# Nanobody variants against the protease Prp

The target is the ribosomal processing cysteine protease Prp from Bacillales.

Target sequence: MVTVTVKRNERNGIEEITISGHAHAGKHGSDIVCAAVSAVSLGTINSADLLLGSNPNVQFAEREGGYIHWKVGDCPDPLISEKQQLLAESLVISLFMIAETNGKYVSIQDPKWQGGV

Starting nanobody, numbered sequentially along the chain: QVQLVESGGGLVQAGGSLRLSCAASRYPPFAQHRAWFRRAPGKEREFVAAINLAIDKPYYADSVKGRFTISRDHAKNTVSLQMNSLRPEDTAVYYCAISYLARPSTSAENYQSWGQGTRVTVSA

Predicted complex (target, then binder):
Amino acid sequence: MVTVTVKRNERNGIEEITISGHAHAGKHGSDIVCAAVSAVSLGTINSADLLLGSNPNVQFAEREGGYIHWKVGDCPDPLISEKQQLLAESLVISLFMIAETNGKYVSIQDPKWQGGV
Amino acid sequence: QVQLVESGGGLVQAGGSLRLSCAASRYPPFAQHRAWFRRAPGKEREFVAAINLAIDKPYYADSVKGRFTISRDHAKNTVSLQMNSLRPEDTAVYYCAISYLARPSTSAENYQSWGQGTRVTVSA
């Protein structure tokens, strides 16, 4: 199972996104879900780096079948910070879409999520 | 999980050449860079060379520029390091690695998959 954890600050901005429990290739169905999660996560993290010119604050580990820990930047420039938040929120929404149809493979823990349900 | 296996290490006299190879167990989806690092005894891993997988653009540490050439074979999913004009200070264990970051990096912490290494010894 892939577990996504979203940590938010007091103003509901995203501080960290953690994605853990990536399954190894070789199981049908879970390879597709891991590929989708990897594509949106790595694509968003690289987009934040390339488009906003900041070094990524991301850690990767492979000890437990995959691990991405992205600390969303605390940039003094409010325009860059706003764009970082937009990208981070877009990633969370994309992960919710994956989990909606793949709930036995993806669990999202976003306790401060304001988008409903 | 991609497994990386280095080969081609050995003992060579100063001024000699070696060619290292790094095989990946499967094509690594979303990988952006393949790289070589090295570790001399008692030292931290240091960057040697990298290649951007989208455009085949190579990058080199200043200490190896003009002597080492990184290349890859798309069909065999291998990356090679041609090491010419070897010096005793090139003695190290050489590791290949994969990064999923689009921006090139000389920092080992930005590389996520690592091989076990191949020993290169350059005698005076």
């Amino acid at each position: 199972m892939v577990t996504v954890t979203v940590k938010r600050n007091e103003r509901n901005g995203i501080e960290e996104i953690t994605i853990s429990g990536h399954a190894h290739a070789g199981k049908h169905g879970s390879d597709i879900v891991c590929a989708a999660v990897s594509a949106v996560s790595l694509g968003t993290i690289n987009s934040a780096d390339l488009l906003l010119g900041s070094n990524p604050n991301v850690q990767f580990a492979e000890r437990e079948g995959g691990y991405i820990h992205w600390k969303v930047g605390d940039c003094p420039d409010p325009l860059i910070s706003e764009k970082q938040q937009l990208l981070a929120e877009s990633l969370v929404i994309s992960l919710f879409m994956i989990a909606e149809t793949n709930g036995k493979y993806v669990s999202i823990q976003d306790p401060k999520w304001q988008g409903g349900v | 999980q991609v497994q990386l296996v280095e080969s081609g290490g050995g003992l060579v006299q100063a001024g000699g050449s070696l060619r290292l190879s790094c095989a990946a167990s499967r094509y690594p989806p979303f990988a952006q860079h393949r790289a070589w690092f090295r570790r001399a005894p008692g030292k931290e891993r240091e960057f040697v060379a990298a290649i951007n997988l989208a455009i085949d653009k190579p990058y080199y540490a200043d200490s190896v520029k003009g002597r080492f050439t990184i290349s890859r074979d798309h069909a065999k999913n291998t990356v090679s390091l041609q090491m010419n004009s070897l010096r005793p200070e090139d003695t190290a264990v050489y590791y290949c690695a994969i990064s999923y970051l689009a921006r090139p990096s000389t920092s080992a912490e930005n590389y996520q998959s690592w091989g076990q290494g191949t020993r290169v010894t350059v005698s005076a």

All structures and outcomes here are computed predictions; binding was never measured.

1. What does R103E, a charge reversal in CDR3, do to the starting design, the first parent? Result: It is predicted to impair binding severely. R103 forms a salt bridge with D49 on a target helix, rests against it and hydrogen bonds to its backbone. With glutamate, the nanobody cannot be placed reliably, probably because repulsion between two acids replaces the attraction. R103 stays.

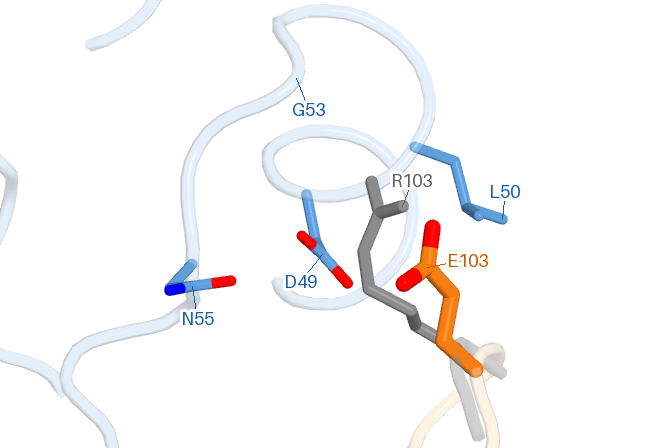
R103E laid onto the parent's pose, with the old side chain in gray, the new one in orange and target D49, L50, G53 and N55 in blue. Dashes in these pictures mark polar contacts in a single prediction; the text follows the consensus of the predictions, so the two can differ.

2. How does Y100L, an aromatic-to-aliphatic edit in CDR3, fare? Result: The variant is a poorer predicted binder. Both residues lie against target L42 and make a backbone hydrogen bond to target N46, so the contacts alone do not explain the loss. The broad ring may cover this helical surface more fully than leucine can. Y100 is retained.

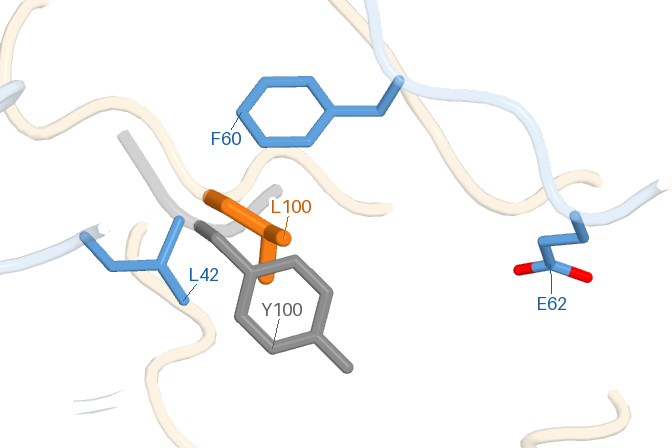
Y100L with target L42, F60 and E62.

3. What follows from P28D in CDR1? Result: The modelled interface improves. Neither residue has a lasting contact with the target, but the pose shifts. Binder F30 now reaches target A35, framework R45 forms a salt bridge with target E62, and binder N110 hydrogen bonds to the backbone of target V58. The benefit seems indirect, perhaps because replacing a rigid proline lets the loop settle differently. This variant becomes the parent.

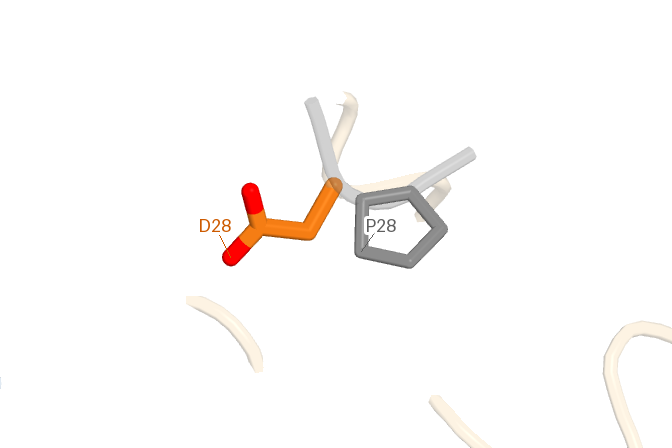
P28D, with no target residue near enough to draw.

4. What is the effect of A102L, which enlarges a CDR3 side chain? Result: It is predicted to boost binding. In the parent, A102 touches target L50 and makes a backbone hydrogen bond to target N46. Leucine keeps both interactions and also packs against N46. These target residues lie about one helical turn apart, and the longer nonpolar side chain plausibly fills the space between them. The edit is carried forward.

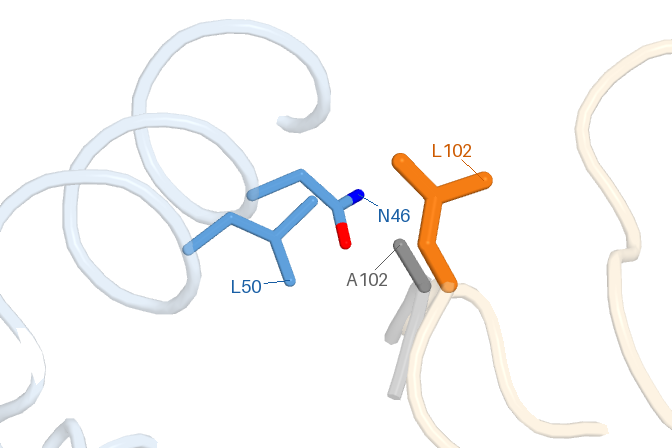
A102L with target N46 and L50.

5. How does the parent respond to Y100E in CDR3? Result: The modelled interface deteriorates sharply. Y100 now lies against both L42 and F60 of the target, while its backbone still bonds to target N46. The glutamate variant yields no trustworthy pose, and burying a charge against these nonpolar residues is a likely cause. Since leucine also fell short, the site appears to favor a large ring. The edit is dropped.

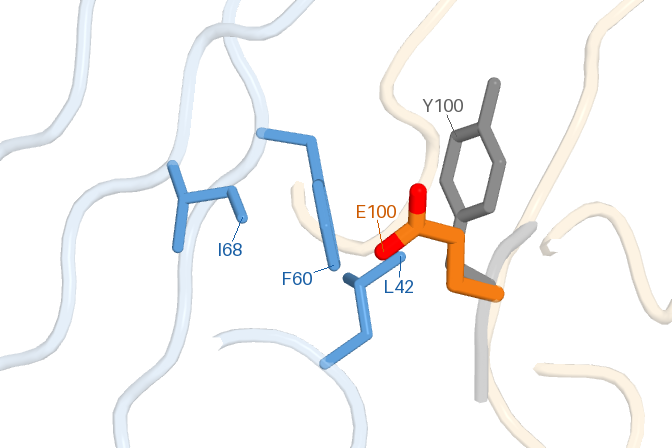
Y100E laid onto the parent's pose, with target L42, F60 and I68.

6. What happens with Y111M, further along CDR3? Result: Predicted binding is essentially unchanged. Y111 only grazes target F60 and A61, and methionine only grazes F60. Unlike Y100, this tyrosine seems to have little packing to lose. The parent stands.

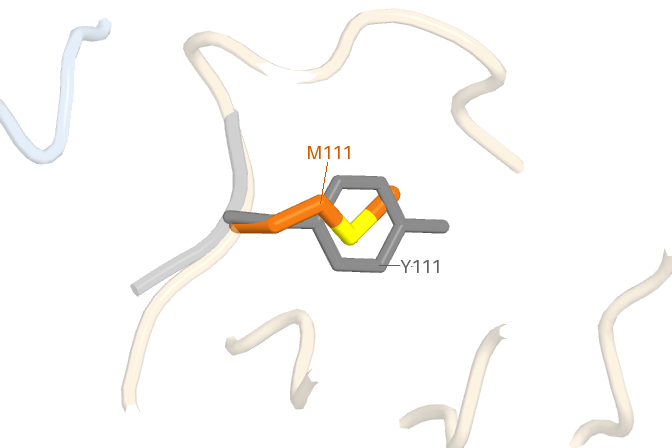
Y111M, with no target residue within drawing range.

7. Does Q112Y, which adds a ring to CDR3, alter the prediction? Result: The variant is level with the parent. Q112 contacts target F60 and hydrogen bonds to the backbone of target Y67. Tyrosine preserves the F60 contact but loses the bond. Placing one aromatic side chain beside another brings no evident net benefit here, and the edit is not adopted.

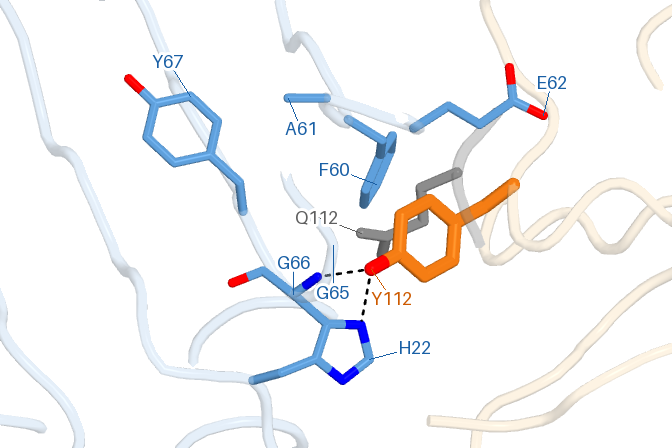
Q112Y with target residues including H22, F60, E62 and Y67.

8. What comes of L102P in CDR3? Result: It brings a large predicted loss. L102 packs against target N46 and L50 and bonds to N46 through its backbone, whereas the proline variant has no dependable pose. Proline lacks an amide hydrogen and restricts backbone geometry, so it may break that bond or bend the loop away from the helix. L102 remains.

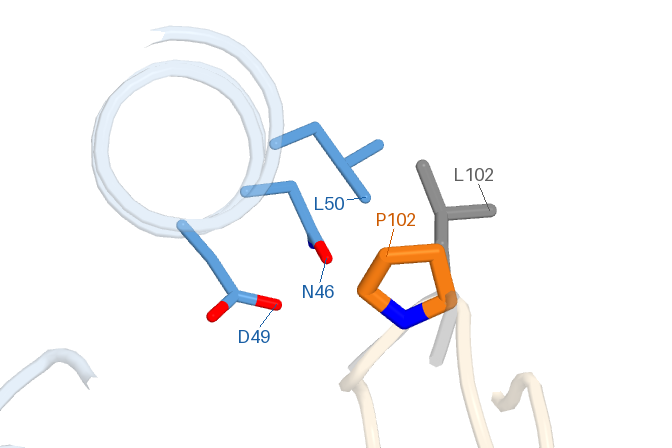
L102P laid onto the parent's pose, with target N46, D49 and L50.

9. How does Q112A, which shortens a CDR3 side chain, compare with the parent? Result: The variant is a better predicted binder. Alanine still touches target F60, although the bond to the backbone of target Y67 disappears. Elsewhere, binder Q1 gains packing and a hydrogen bond with target H22, and binder L101 meets target V58. Binder R103 stops packing against target D49 but keeps its salt bridge. As tyrosine gave no gain, small size may be what lets the surrounding surfaces fit together. This variant is the new parent.

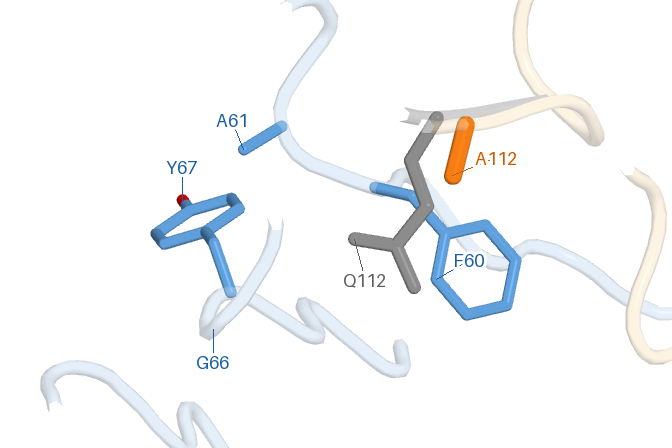
Q112A with target F60, A61, G66 and Y67.

10. What does the CDR3 charge reversal E109K do? Result: The modelled interface is neither better nor worse. E109 brushes target V58, Q59 and F60 along a strand. K109 hydrogen bonds to target N57 and pairs its backbone with that of F60. New hydrogen bonds need not bring a gain, possibly because they replace bonds to water. The parent keeps E109.

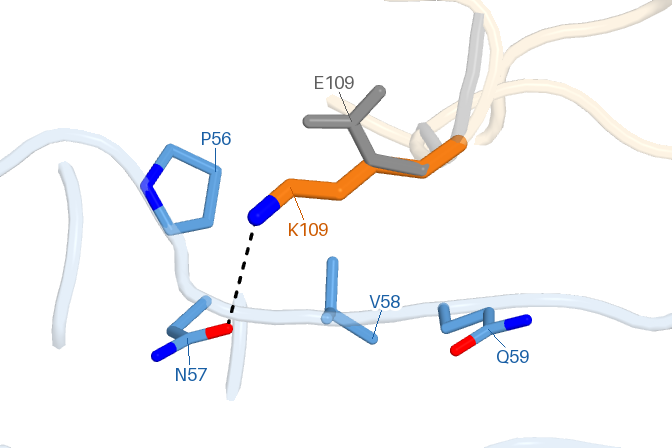
E109K with target P56, N57, V58 and Q59.

11. How does R26S in CDR1 turn out? Result: Predicted binding holds steady. Neither arginine nor serine engages the target consistently, which suggests that length and positive charge matter little at this position. The parent is unchanged.

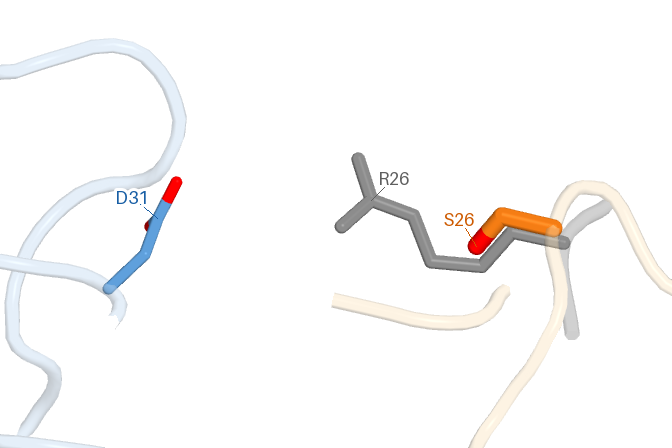
R26S with target D31.

12. What happens when L102T puts a small polar residue in CDR3? Result: The edit is predicted to diminish binding. Threonine retains the backbone bond to target N46 and the contact with target L50, but trades leucine's packing against N46 for another hydrogen bond to it. Binder R103 also gains a contact with L50. Alanine likewise lacked the N46 packing when leucine replaced it, so nonpolar bulk appears to be worth more here than an extra polar bond. Leucine is kept.

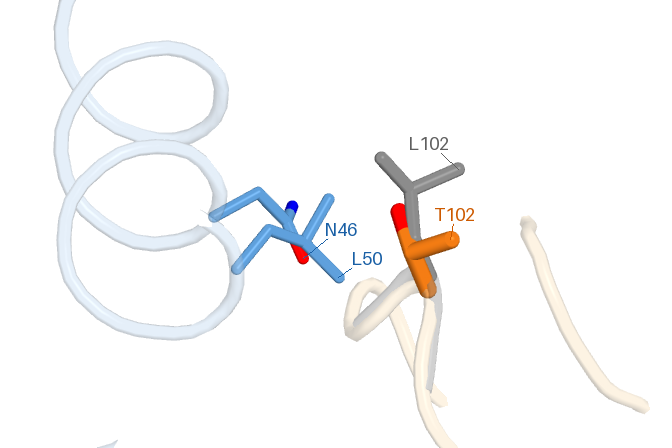
L102T with target N46 and L50.

13. What is the outcome of R103A in CDR3? Result: The variant is a far poorer predicted binder. Alanine cannot form the parent's salt bridge with target D49, and no convincing pose emerges. Because alanine introduces no repulsion, losing the long, positive side chain seems enough to disrupt the modelled complex. The edit is discarded.

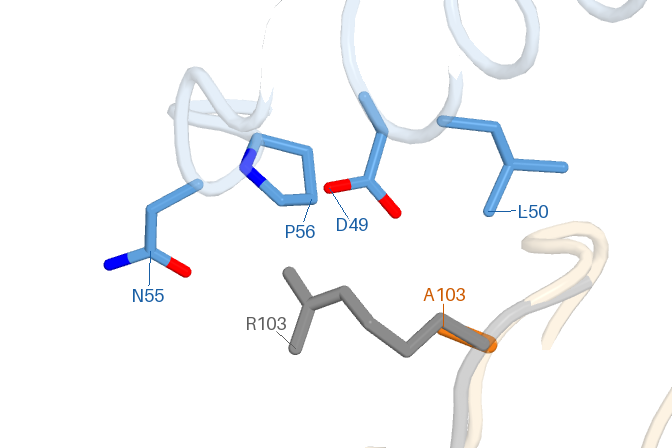
R103A laid onto the parent's pose, with target D49, L50, N55 and P56.

14. How does S113H, at the end of CDR3, perform? Result: There is no clear predicted gain or loss. S113 skims A61 and E62 in a target loop. Histidine makes a backbone-to-backbone hydrogen bond with E62, while binder Q1 loses its bond and packing with target H22. These changes may offset each other. S113 stays.

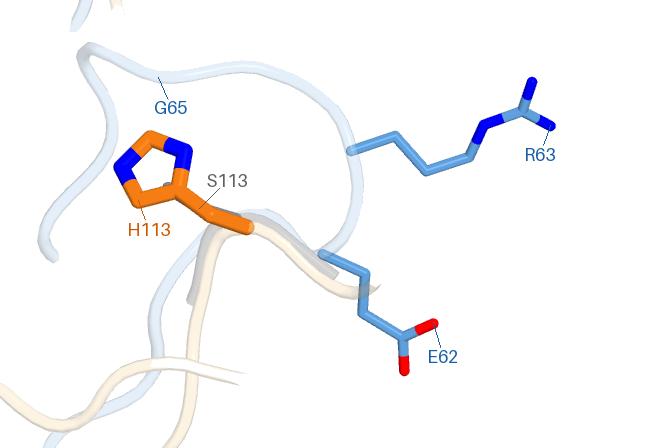
S113H with target E62, R63 and G65.

15. What does R103K in CDR3 change? Result: Predicted binding is about the same. Lysine preserves the salt bridge with target D49 and also lies against D49 and L50. Set beside the glutamate and alanine variants, this suggests that the position needs a positive charge on a long side chain, which either arginine or lysine supplies. The parent retains arginine.

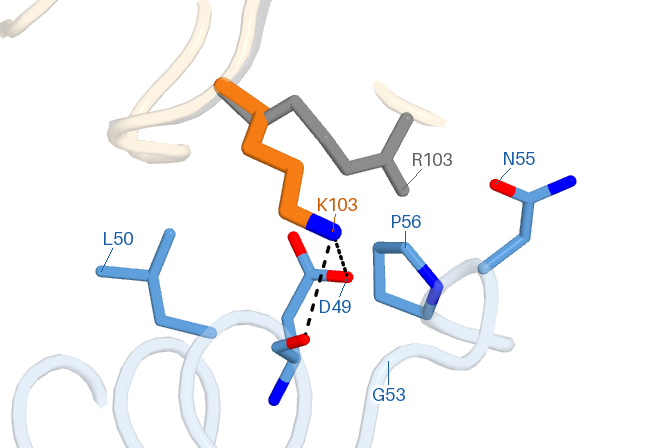
R103K with target D49, L50, G53, N55 and P56.

16. How does F30L, an aromatic-to-aliphatic edit in CDR1, fare? Result: The edit is predicted to be neutral. F30 covers A35, S38, A39 and L42 on the target's helical surface, and leucine reaches all of these but A35. A sizeable nonpolar side chain appears sufficient, with or without a ring. F30 is kept.

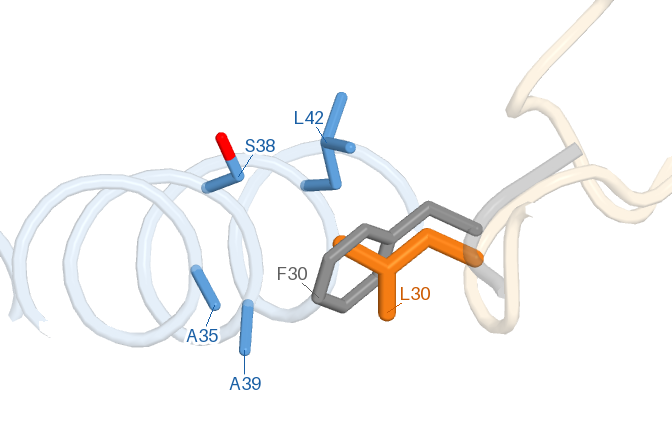
F30L with target A35, S38, A39 and L42.

The best design overall is P28D/A102L/Q112A, a far better predicted binder than the start, with a confidently modelled interface.

Final sequence: QVQLVESGGGLVQAGGSLRLSCAASRYDPFAQHRAWFRRAPGKEREFVAAINLAIDKPYYADSVKGRFTISRDHAKNTVSLQMNSLRPEDTAVYYCAISYLLRPSTSAENYASWGQGTRVTVSA

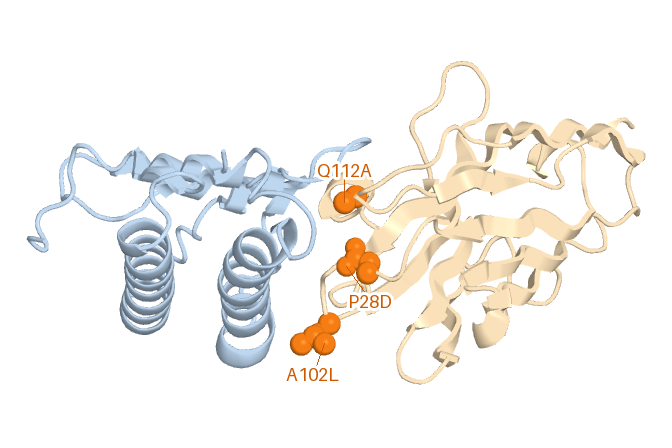
The whole final complex, with the target in pale blue, the binder in pale orange and the P28D/A102L/Q112A side chains as orange spheres.

The predictions favor a binder whose CDR3 combines nonpolar packing with a charge pair on Prp's helical surface. Binder position 103 needs arginine or lysine opposite target D49. Of the residues tried, tyrosine does best at 100, against target L42 and F60, and leucine at 102, against target N46 and L50, with both backbones bonding to N46. Phenylalanine or leucine at binder position 30 extends the packing to target S38 and A39.

Around this core, binder L101 and N110 engage target V58, framework R45 and W114 meet target E62, and binder Q1 reaches target H22. The predictions prefer a small alanine at 112 beside target F60 and, apparently indirectly, aspartate over proline at 28. The edits tried at 26, 109, 111 and 113 make little difference. The choices to avoid are glutamate or alanine at 103, glutamate at 100 and proline at 102, followed by the less damaging leucine at 100 and threonine or alanine at 102.